# Mutating a minibinder against a DUF211 domain-containing protein

The target is a DUF211 domain-containing protein from Nitrososphaerota.

Target sequence: MPCSSGRRFSAARLPGFRFNAFNLVHLTLPRSVKGGVSKHPPSLARLVLDILKPHVPDLIDFCRALSAVDGVRRVSAVVVEVDVETDTVKITIEGRDIDFEKVREKVKEMGAAVHSVDEVVFEQ

Starting binder: QKIRKEVEIENDKETGDYAMRRIYKDENGKILYYDIELESKDPEKIKEFEEEKERIKKEIESQ

Folding the sequences together gives this model.
Amino acid sequence: MPCSSGRRFSAARLPGFRFNAFNLVHLTLPRSVKGGVSKHPPSLARLVLDILKPHVPDLIDFCRALSAVDGVRRVSAVVVEVDVETDTVKITIEGRDIDFEKVREKVKEMGAAVHSVDEVVFEQ
Amino acid sequence: QKIRKEVEIENDKETGDYAMRRIYKDENGKILYYDIELESKDPEKIKEFEEEKERIKKEIESQ
């Protein structure tokens, strides 16, 4: 059954795409379009992030904190590499109208860094 | 020793439903540890959750 409610958009899967410096502008959606048709701006529905996380907080607490961010309904995480001081974690965040700025703030508050944005999906 | 740690949290703020799953696996995909939590008043979610627990228990027993 095709997804009838949204359009998949996955910019983070392109070769060479890097999240080098913090740049919120390219993840900020435009406001609603005018013209007599009620058309809401696309909603950020899914993020896949590669995160460098200190060992503390543990993974469940880290994910629980992210799940509390506005627009987030589901957080899935897999530890992909464990180093002496950090874990490399692939995190999938799903929801409706996810506030990416607050996701980044929460990640930073917990001492972690977003290494890359691997997938971004907007839905109407 | 290579342990794959997987975590999933559902947090539905409109219903108050909350679910947590934590699964640790070895390199071959064998489940070493499974821990799940559910907070919900929805009988259908509770039933699905109990069925999931039983399925995973049986999978672990067959490994």
């Amino acid at each position: 059954m095709p997804c009838s409610s949204g359009r998949r958009f996955s910019a983070a899967r392109l070769p060479g795409f890097r999240f080098n410096a913090f740049n919120l502008v390219h993840l900020t959606l435009p406001r609603s379009v005018k013209g007599g048709v009620s058309k809401h701006p696309p909603s950020l529905a899914r993020l896949v992030l590669d995160i460098l996380k200190p060992h503390v907080p543990d993974l469940i607490d880290f994910c629980r904190a992210l799940s509390a961010v506005d627009g987030v309904r589901r957080v899935s995480a897999v530890v992909v590499e464990v180093d002496v001081e950090t874990d490399t974690v692939k995190i999938t965040i799903e929801g409706r109208d996810i506030d990416f700025e607050k996701v980044r703030e929460k990640v930073k508050e917990m001492g972690a860094a977003v290494h890359s944005v691997d997938e971004v999906v907007f839905e109407q | 020793q290579k342990i794959r740690k997987e975590v999933e949290i559902e947090n539905d703020k409109e219903t108050g439903d909350y679910a947590m799953r934590r699964i640790y696996k070895d390199e071959n995909g064998k489940i070493l540890y499974y821990d799940i939590e559910l907070e919900s008043k929805d009988p259908e979610k509770i039933k699905e959750f109990e069925e999931e627990k039983e399925r995973i228990k049986k999978e672990i027993e067959s490994q």

All structures and effects described here are computed rather than measured, with each mutant judged by comparing predicted interfaces.

## E8Q+I9M+Y18E

In the starting binder, Glu8 forms a salt bridge with target Arg74, Ile9 lies against target Ile60, Cys63, Arg64 and Ser67, and Tyr18 hydrogen-bonds to target Arg64. The triple mutant is strongly disfavored by the calculation. It cannot be placed reliably on the target, perhaps because a charge pair and a fitted hydrophobic contact are disturbed together.

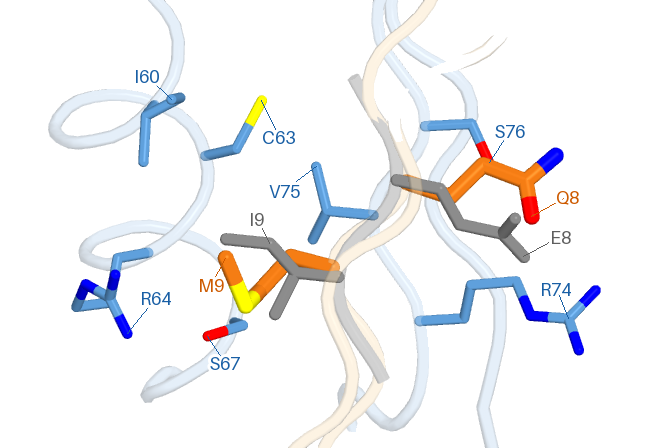
I9M and E8Q, with old side chains in gray, new ones in orange and target residues, including Ile60, Cys63 and Arg74, in blue. In every panel, a dashed line is a polar contact in that particular model; the text counts only contacts that most of the models share.

## E6V+I9L+K13L

Besides binder Ile9, this changes Glu6, which rests on target Val78, and Lys13, which hydrogen-bonds to the target backbone at Ser67, Val69 and Val72. The mutant scores far below the parent sequence, and no dependable complex emerges. A leucine side chain cannot donate the lysine's hydrogen bonds, which may be part of the reason.

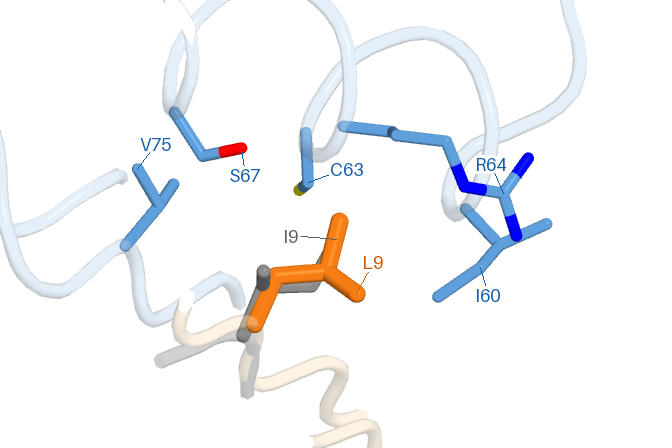
I9L overlaid on the parent pose, beside target Ile60, Cys63, Arg64 and Ser67.

## K5Y+V7I+E8Q

Binder Lys5 pairs through its backbone with target Val79, Val7 sits against target Leu59, Ile60 and Cys63, and Glu8 bridges to target Arg74. These mutations are predicted to impair binding severely. Tyr5 adds contact with target Leu59 and Ile7 keeps the valine's partners, but Gln8 leaves the arginine for target Ser76. The binder shifts, and its Arg4 and Met20 disengage. Either the missing salt bridge or the added bulk could be responsible.

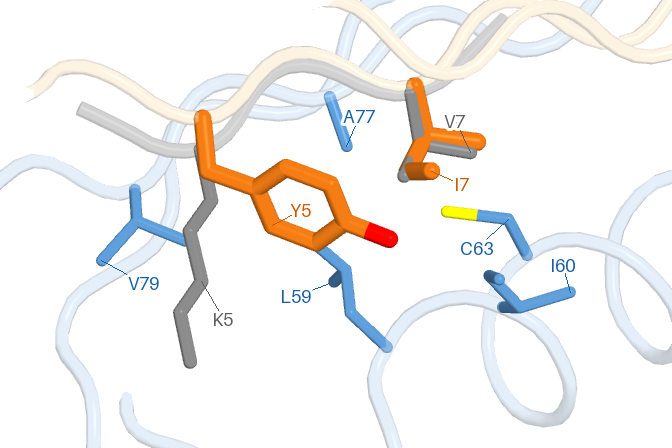
V7I and K5Y with target Leu59, Ile60, Cys63 and Val79.

## V7E+I9T+E10D

Binder Val7 and Ile9 cover the target helix around Ile60 and Cys63, while binder Glu10 pairs with target Arg74. The predicted effect is strongly negative, leaving the binder's position uncertain. Polar side chains probably suit this hydrophobic patch poorly, especially a carboxylate that is costly to remove from water.

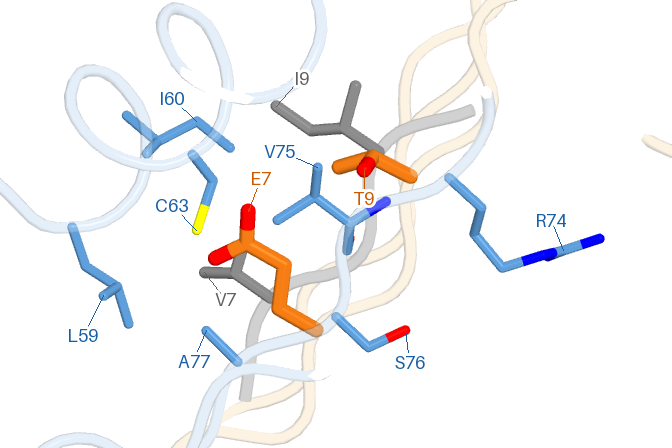
I9T and V7E superimposed on the parent pose, near target Leu59, Ile60 and Cys63.

## R4M+K13W+E14P

Binder Arg4 touches target Val78, Lys13 engages the backbone at the end of the target helix, and Glu14 only grazes target Arg73. This combination is predicted to be highly deleterious and gives no well-defined complex. Tryptophan is unlikely to reproduce the lysine's hydrogen bonding, and proline may reshape the binder loop.

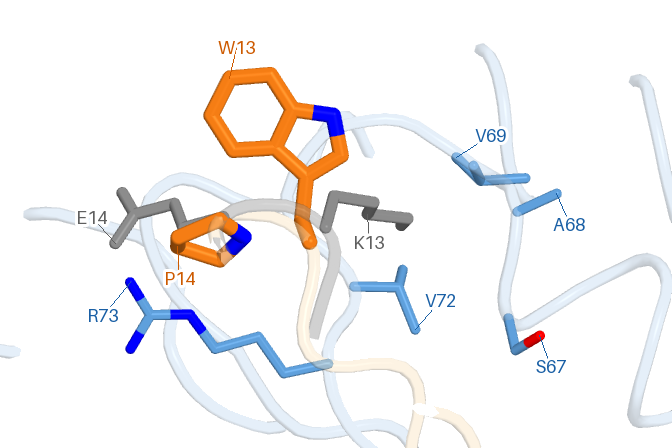
K13W and E14P overlaid on the parent pose, with target Ser67, Ala68, Val69, Val72 and Arg73.

## Q1P+K5Q+I36S

Binder Gln1 and Ile36 have no persistent partners on the target, whereas Lys5 lies alongside target Val79. The mutant is favored by the calculation and becomes the parent sequence. Gln5 keeps the backbone pairing and also reaches target Leu59. Elsewhere, binder Asp12 gains a salt bridge to target Arg73, and binder Tyr18 settles against target Arg64. Closer contact at both ends of the binder's first strand may explain the gain, though no single mutation can be credited.

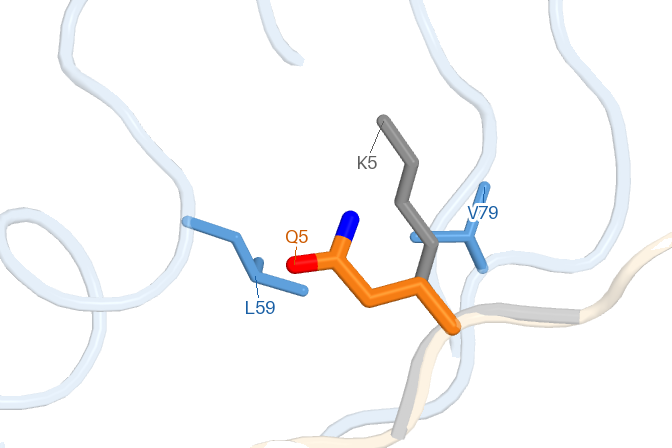
K5Q with target Leu59 and Val79.

## V7W+E10Q+R22Y

In the new parent sequence, Val7 occupies the target's hydrophobic patch, Glu10 bridges to target Arg74, and Arg22 pairs with target Asp58 while leaning on Ile60. The mutant scores far below this parent, with no trustworthy placement. Tryptophan may be too large for the valine's space, and the other mutations remove complementary charges.

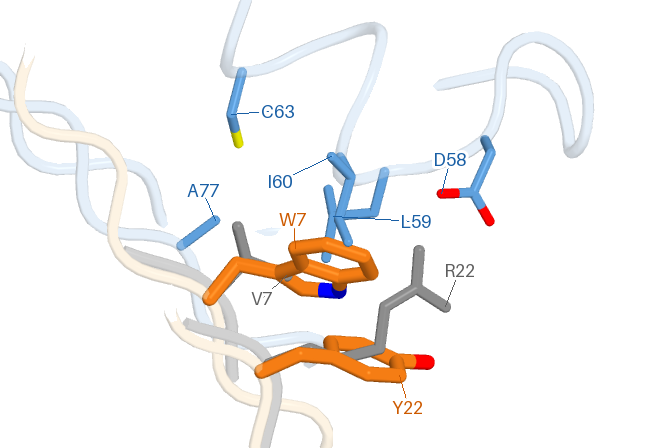
V7W and R22Y superimposed on the parent pose, near target Asp58, Leu59, Ile60 and Cys63.

## E8R+E10K+D12W

Binder Glu8 and Glu10 both form salt bridges with target Arg74, as binder Asp12 does with target Arg73. Replacing them is predicted to impair binding greatly. Arg8 and Lys10 still touch target Arg74 but now bring positive charge up against it. Trp12 finds no lasting partner, and binder Tyr18 loses its hydrogen bond to target Arg64. Exchanging attraction for repulsion is the likely cost.

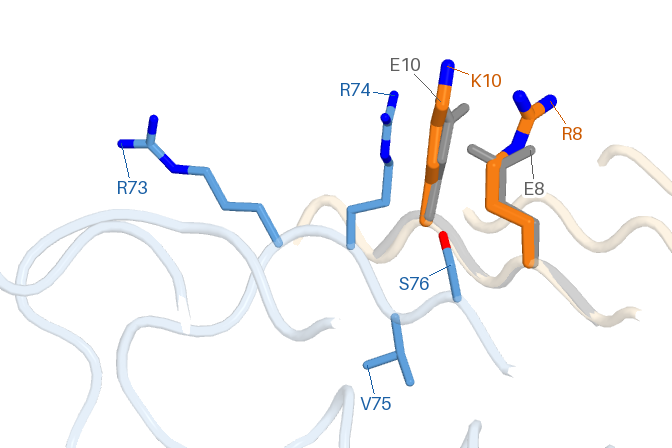
E8R and E10K with target Arg73, Arg74, Val75 and Ser76.

## P1Q+D35P+E48K

Binder Pro1, Asp35 in the third strand and Glu48 in the helix all lack sustained contact with the target. The calculation strongly disfavors the mutant. The new residues do not engage the target either, and the only loss is the packing of binder Gln5 against target Val79. The contacts hardly explain so large an effect, although proline might destabilize the binder's own sheet.

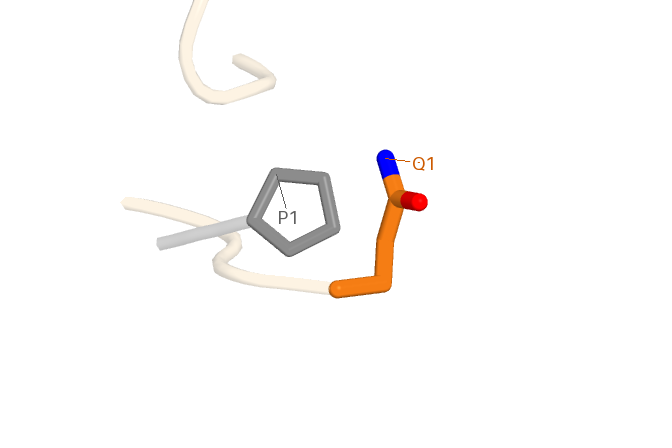
P1Q, with no target residue near enough to be drawn.

## V7I+E8D+N11D

Binder Val7 meets the hydrophobic patch, Glu8 pairs with target Arg74, and Asn11 hydrogen-bonds to target Ser67. The predicted effect is large and negative. Ile7 retains its neighbors, and Asp8 keeps the salt bridge while adding a hydrogen bond to target Ser76. However, Asp11 no longer bonds to target Ser67, and binder Gln5, Ile9 and Lys13 lose contacts with target Val79, Ser67 and Val69, respectively. Even these conservative changes seem to loosen the fit along the strand.

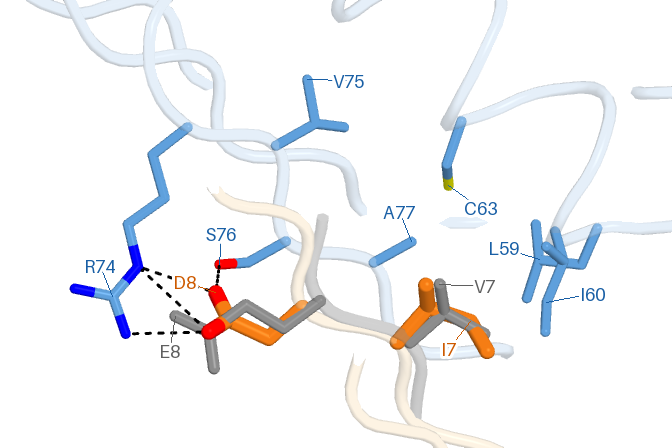
V7I and E8D with target Leu59, Ile60, Cys63, Arg74 and Ser76.

## E8I+I9L+K13E

Binder Glu8 faces target Arg74, Ile9 lies on the target helix, and Lys13 reaches that helix's end. The mutant is predicted to be severely deleterious, and its docking is unresolved. The exposed carbonyls at a helix's C-terminal end generally suit a positive charge, so Glu13 is a plausible contributor, along with the removal of the acid at position 8.

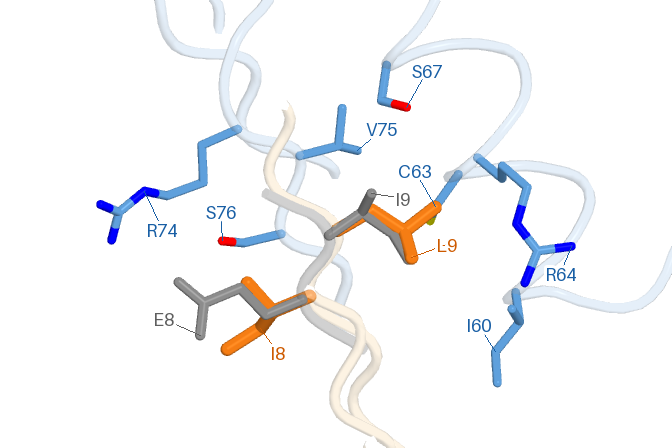
I9L and E8I overlaid on the parent pose, beside target Cys63, Arg64, Ser67 and Arg74.

## E6D+E10D+N11Q

Binder Glu6, Glu10 and Asn11 contact target Val78, Arg74 and Ser67, respectively. The mutant scores far below the parent sequence and yields no credible arrangement of the chains. Each mutation keeps the functional group but changes side-chain length by a methylene, which suggests that geometry matters as well as charge. Aspartate's weaker preference for strands may also contribute.

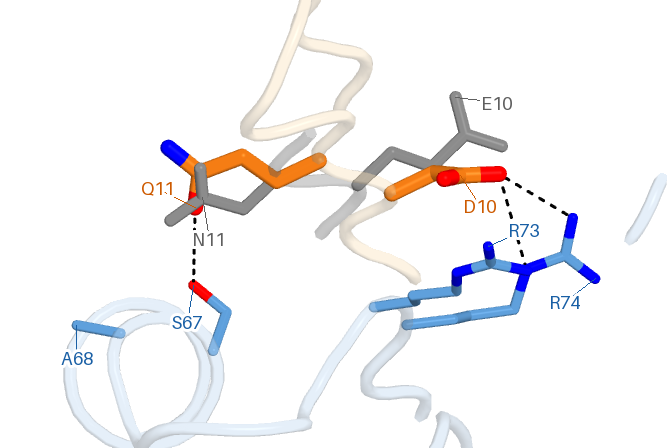
N11Q and E10D with target Ser67, Ala68, Arg73 and Arg74.

## I9P+D12E+Y18L

Binder Ile9 touches the target helix and pairs through its backbone with target Val75, Asp12 bridges to target Arg73, and Tyr18 engages target Arg64. The calculation heavily disfavors these mutations, and the binder cannot be positioned with confidence. Proline lacks an amide hydrogen and probably disrupts the strand pairing between the proteins.

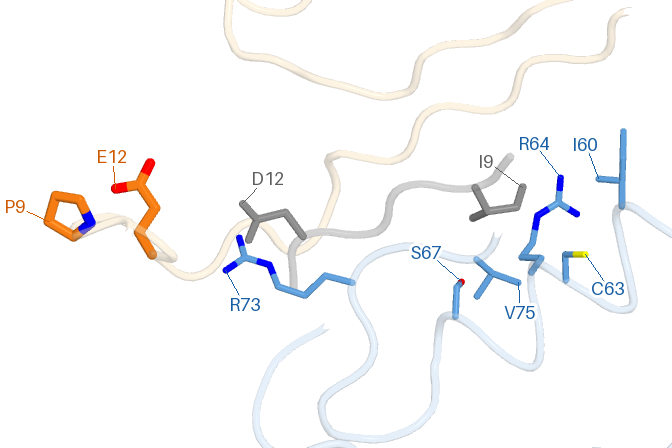
I9P and D12E superimposed on the parent pose, near target Cys63, Ser67, Arg73 and Val75.

## I23M+E37K+S40T

Binder Ile23 in the second strand, Glu37 in the third and Ser40 in a loop make no regular contact with the target. The mutant is predicted to improve binding and is carried forward as the parent sequence. Met23 and Thr40 remain off the interface, Lys37 comes near the like-charged target Arg64, and binder Ile9 loses touch with target Ser67. These contacts do not explain the gain, which might arise within the binder's own fold.

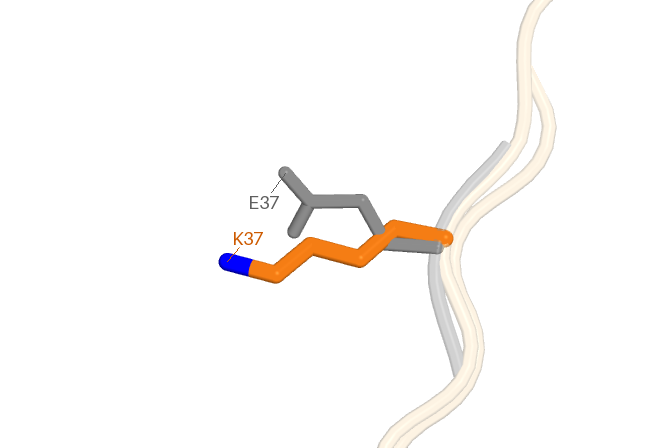
E37K, with no target residue close enough to appear in the view.

## E6P+I9L+E52L

Binder Glu6 rests against target Val78 and Ile9 against target Cys63, while Glu52 in the binder helix has no stable target partner. The predicted effect is sharply negative, with no reliable model of the complex. Proline may distort the pairing strand. Leucine is also suspect, since every mutant carrying I9L fares similarly, though it is never tested alone.

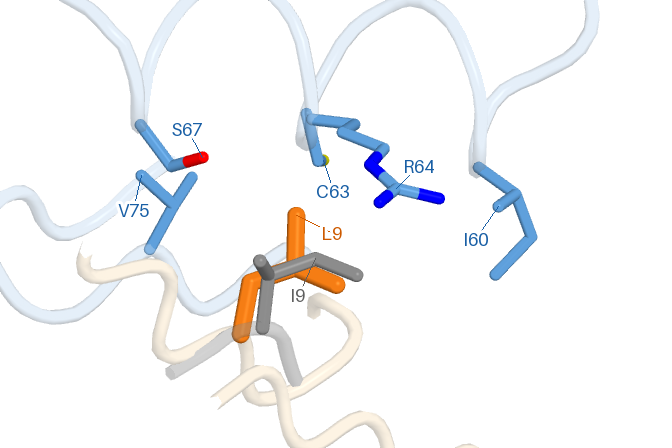
I9L overlaid on the parent pose, with target Ile60, Cys63, Arg64, Ser67 and Val75.

## E10S+N11S+R22I

Binder Glu10 and Arg22 form salt bridges with target Arg74 and Asp58, respectively, and Asn11 hydrogen-bonds to target Ser67. The mutant is predicted to be strongly deleterious. Ser10 merely brushes target Arg73 and Arg74, Ser11 keeps only its backbone pairing, and Ile22 touches target Ile60 without the charge pair. Binder Asp12 also loses its salt bridge, and binder Lys13 lets go of target Ser67 and Ala68, suggesting that these polar contacts support one another.

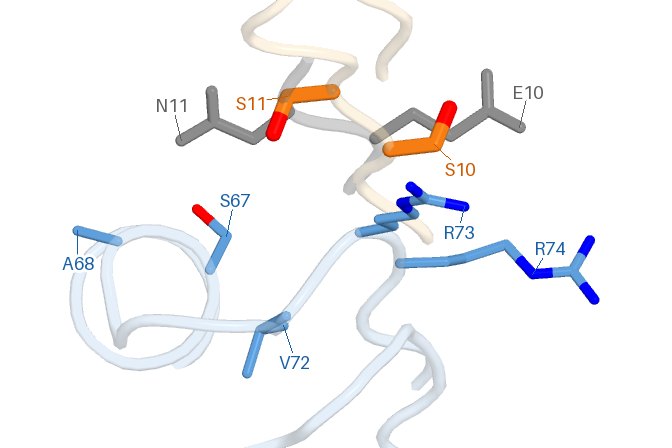
N11S and E10S with target Ser67, Ala68, Val72, Arg73 and Arg74.

## What the target wants from a binder

The best design combines Q1P+K5Q+I36S with I23M+E37K+S40T. It scores far above the starting binder, and its interface is predicted with confidence.

Final sequence: PKIRQEVEIENDKETGDYAMRRMYKDENGKILYYDSKLETKDPEKIKEFEEEKERIKKEIESQ

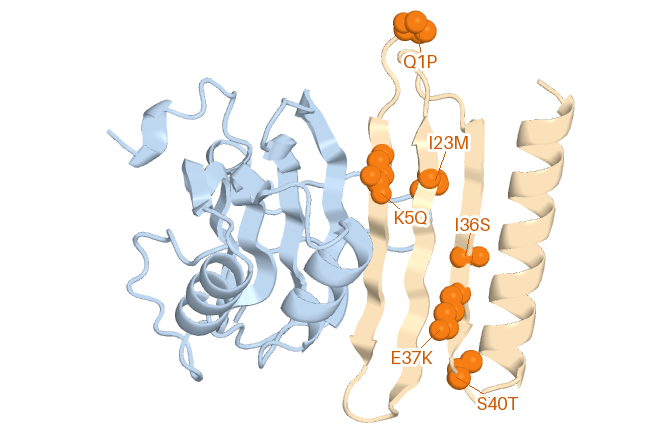
The final complex, with the target in pale blue, the binder in pale orange and side chains that differ from the start as orange spheres.

The predictions favor a binder strand whose residues 5, 7, 9 and 11 pair with the target backbone at Val79, Ala77, Val75 and Arg73. Because mutations always come in groups, individual side-chain preferences are inferred. Compact, branched hydrophobes, binder Val7 and Ile9, suit the patch formed by target Leu59, Ile60 and Cys63, with binder Gln5 and Met20 alongside.

Around this core, the favored designs offer Glu8 and Glu10 to target Arg74, Asp12 to target Arg73 and Arg22 to target Asp58. They keep Asn11 for target Ser67 and Lys13 for the backbone at the end of the target helix, while binder Glu6 and Tyr18 lie against target Val78 and Arg64.

The calculations argue against proline in the binder's strands, polar or oversized residues on the hydrophobic patch, positive charge facing target Arg74, and even small changes in the length or branching of the central side chains. Both predicted gains leave binder residues 6 to 13 intact and alter only the edge of the interface or the scaffold behind it.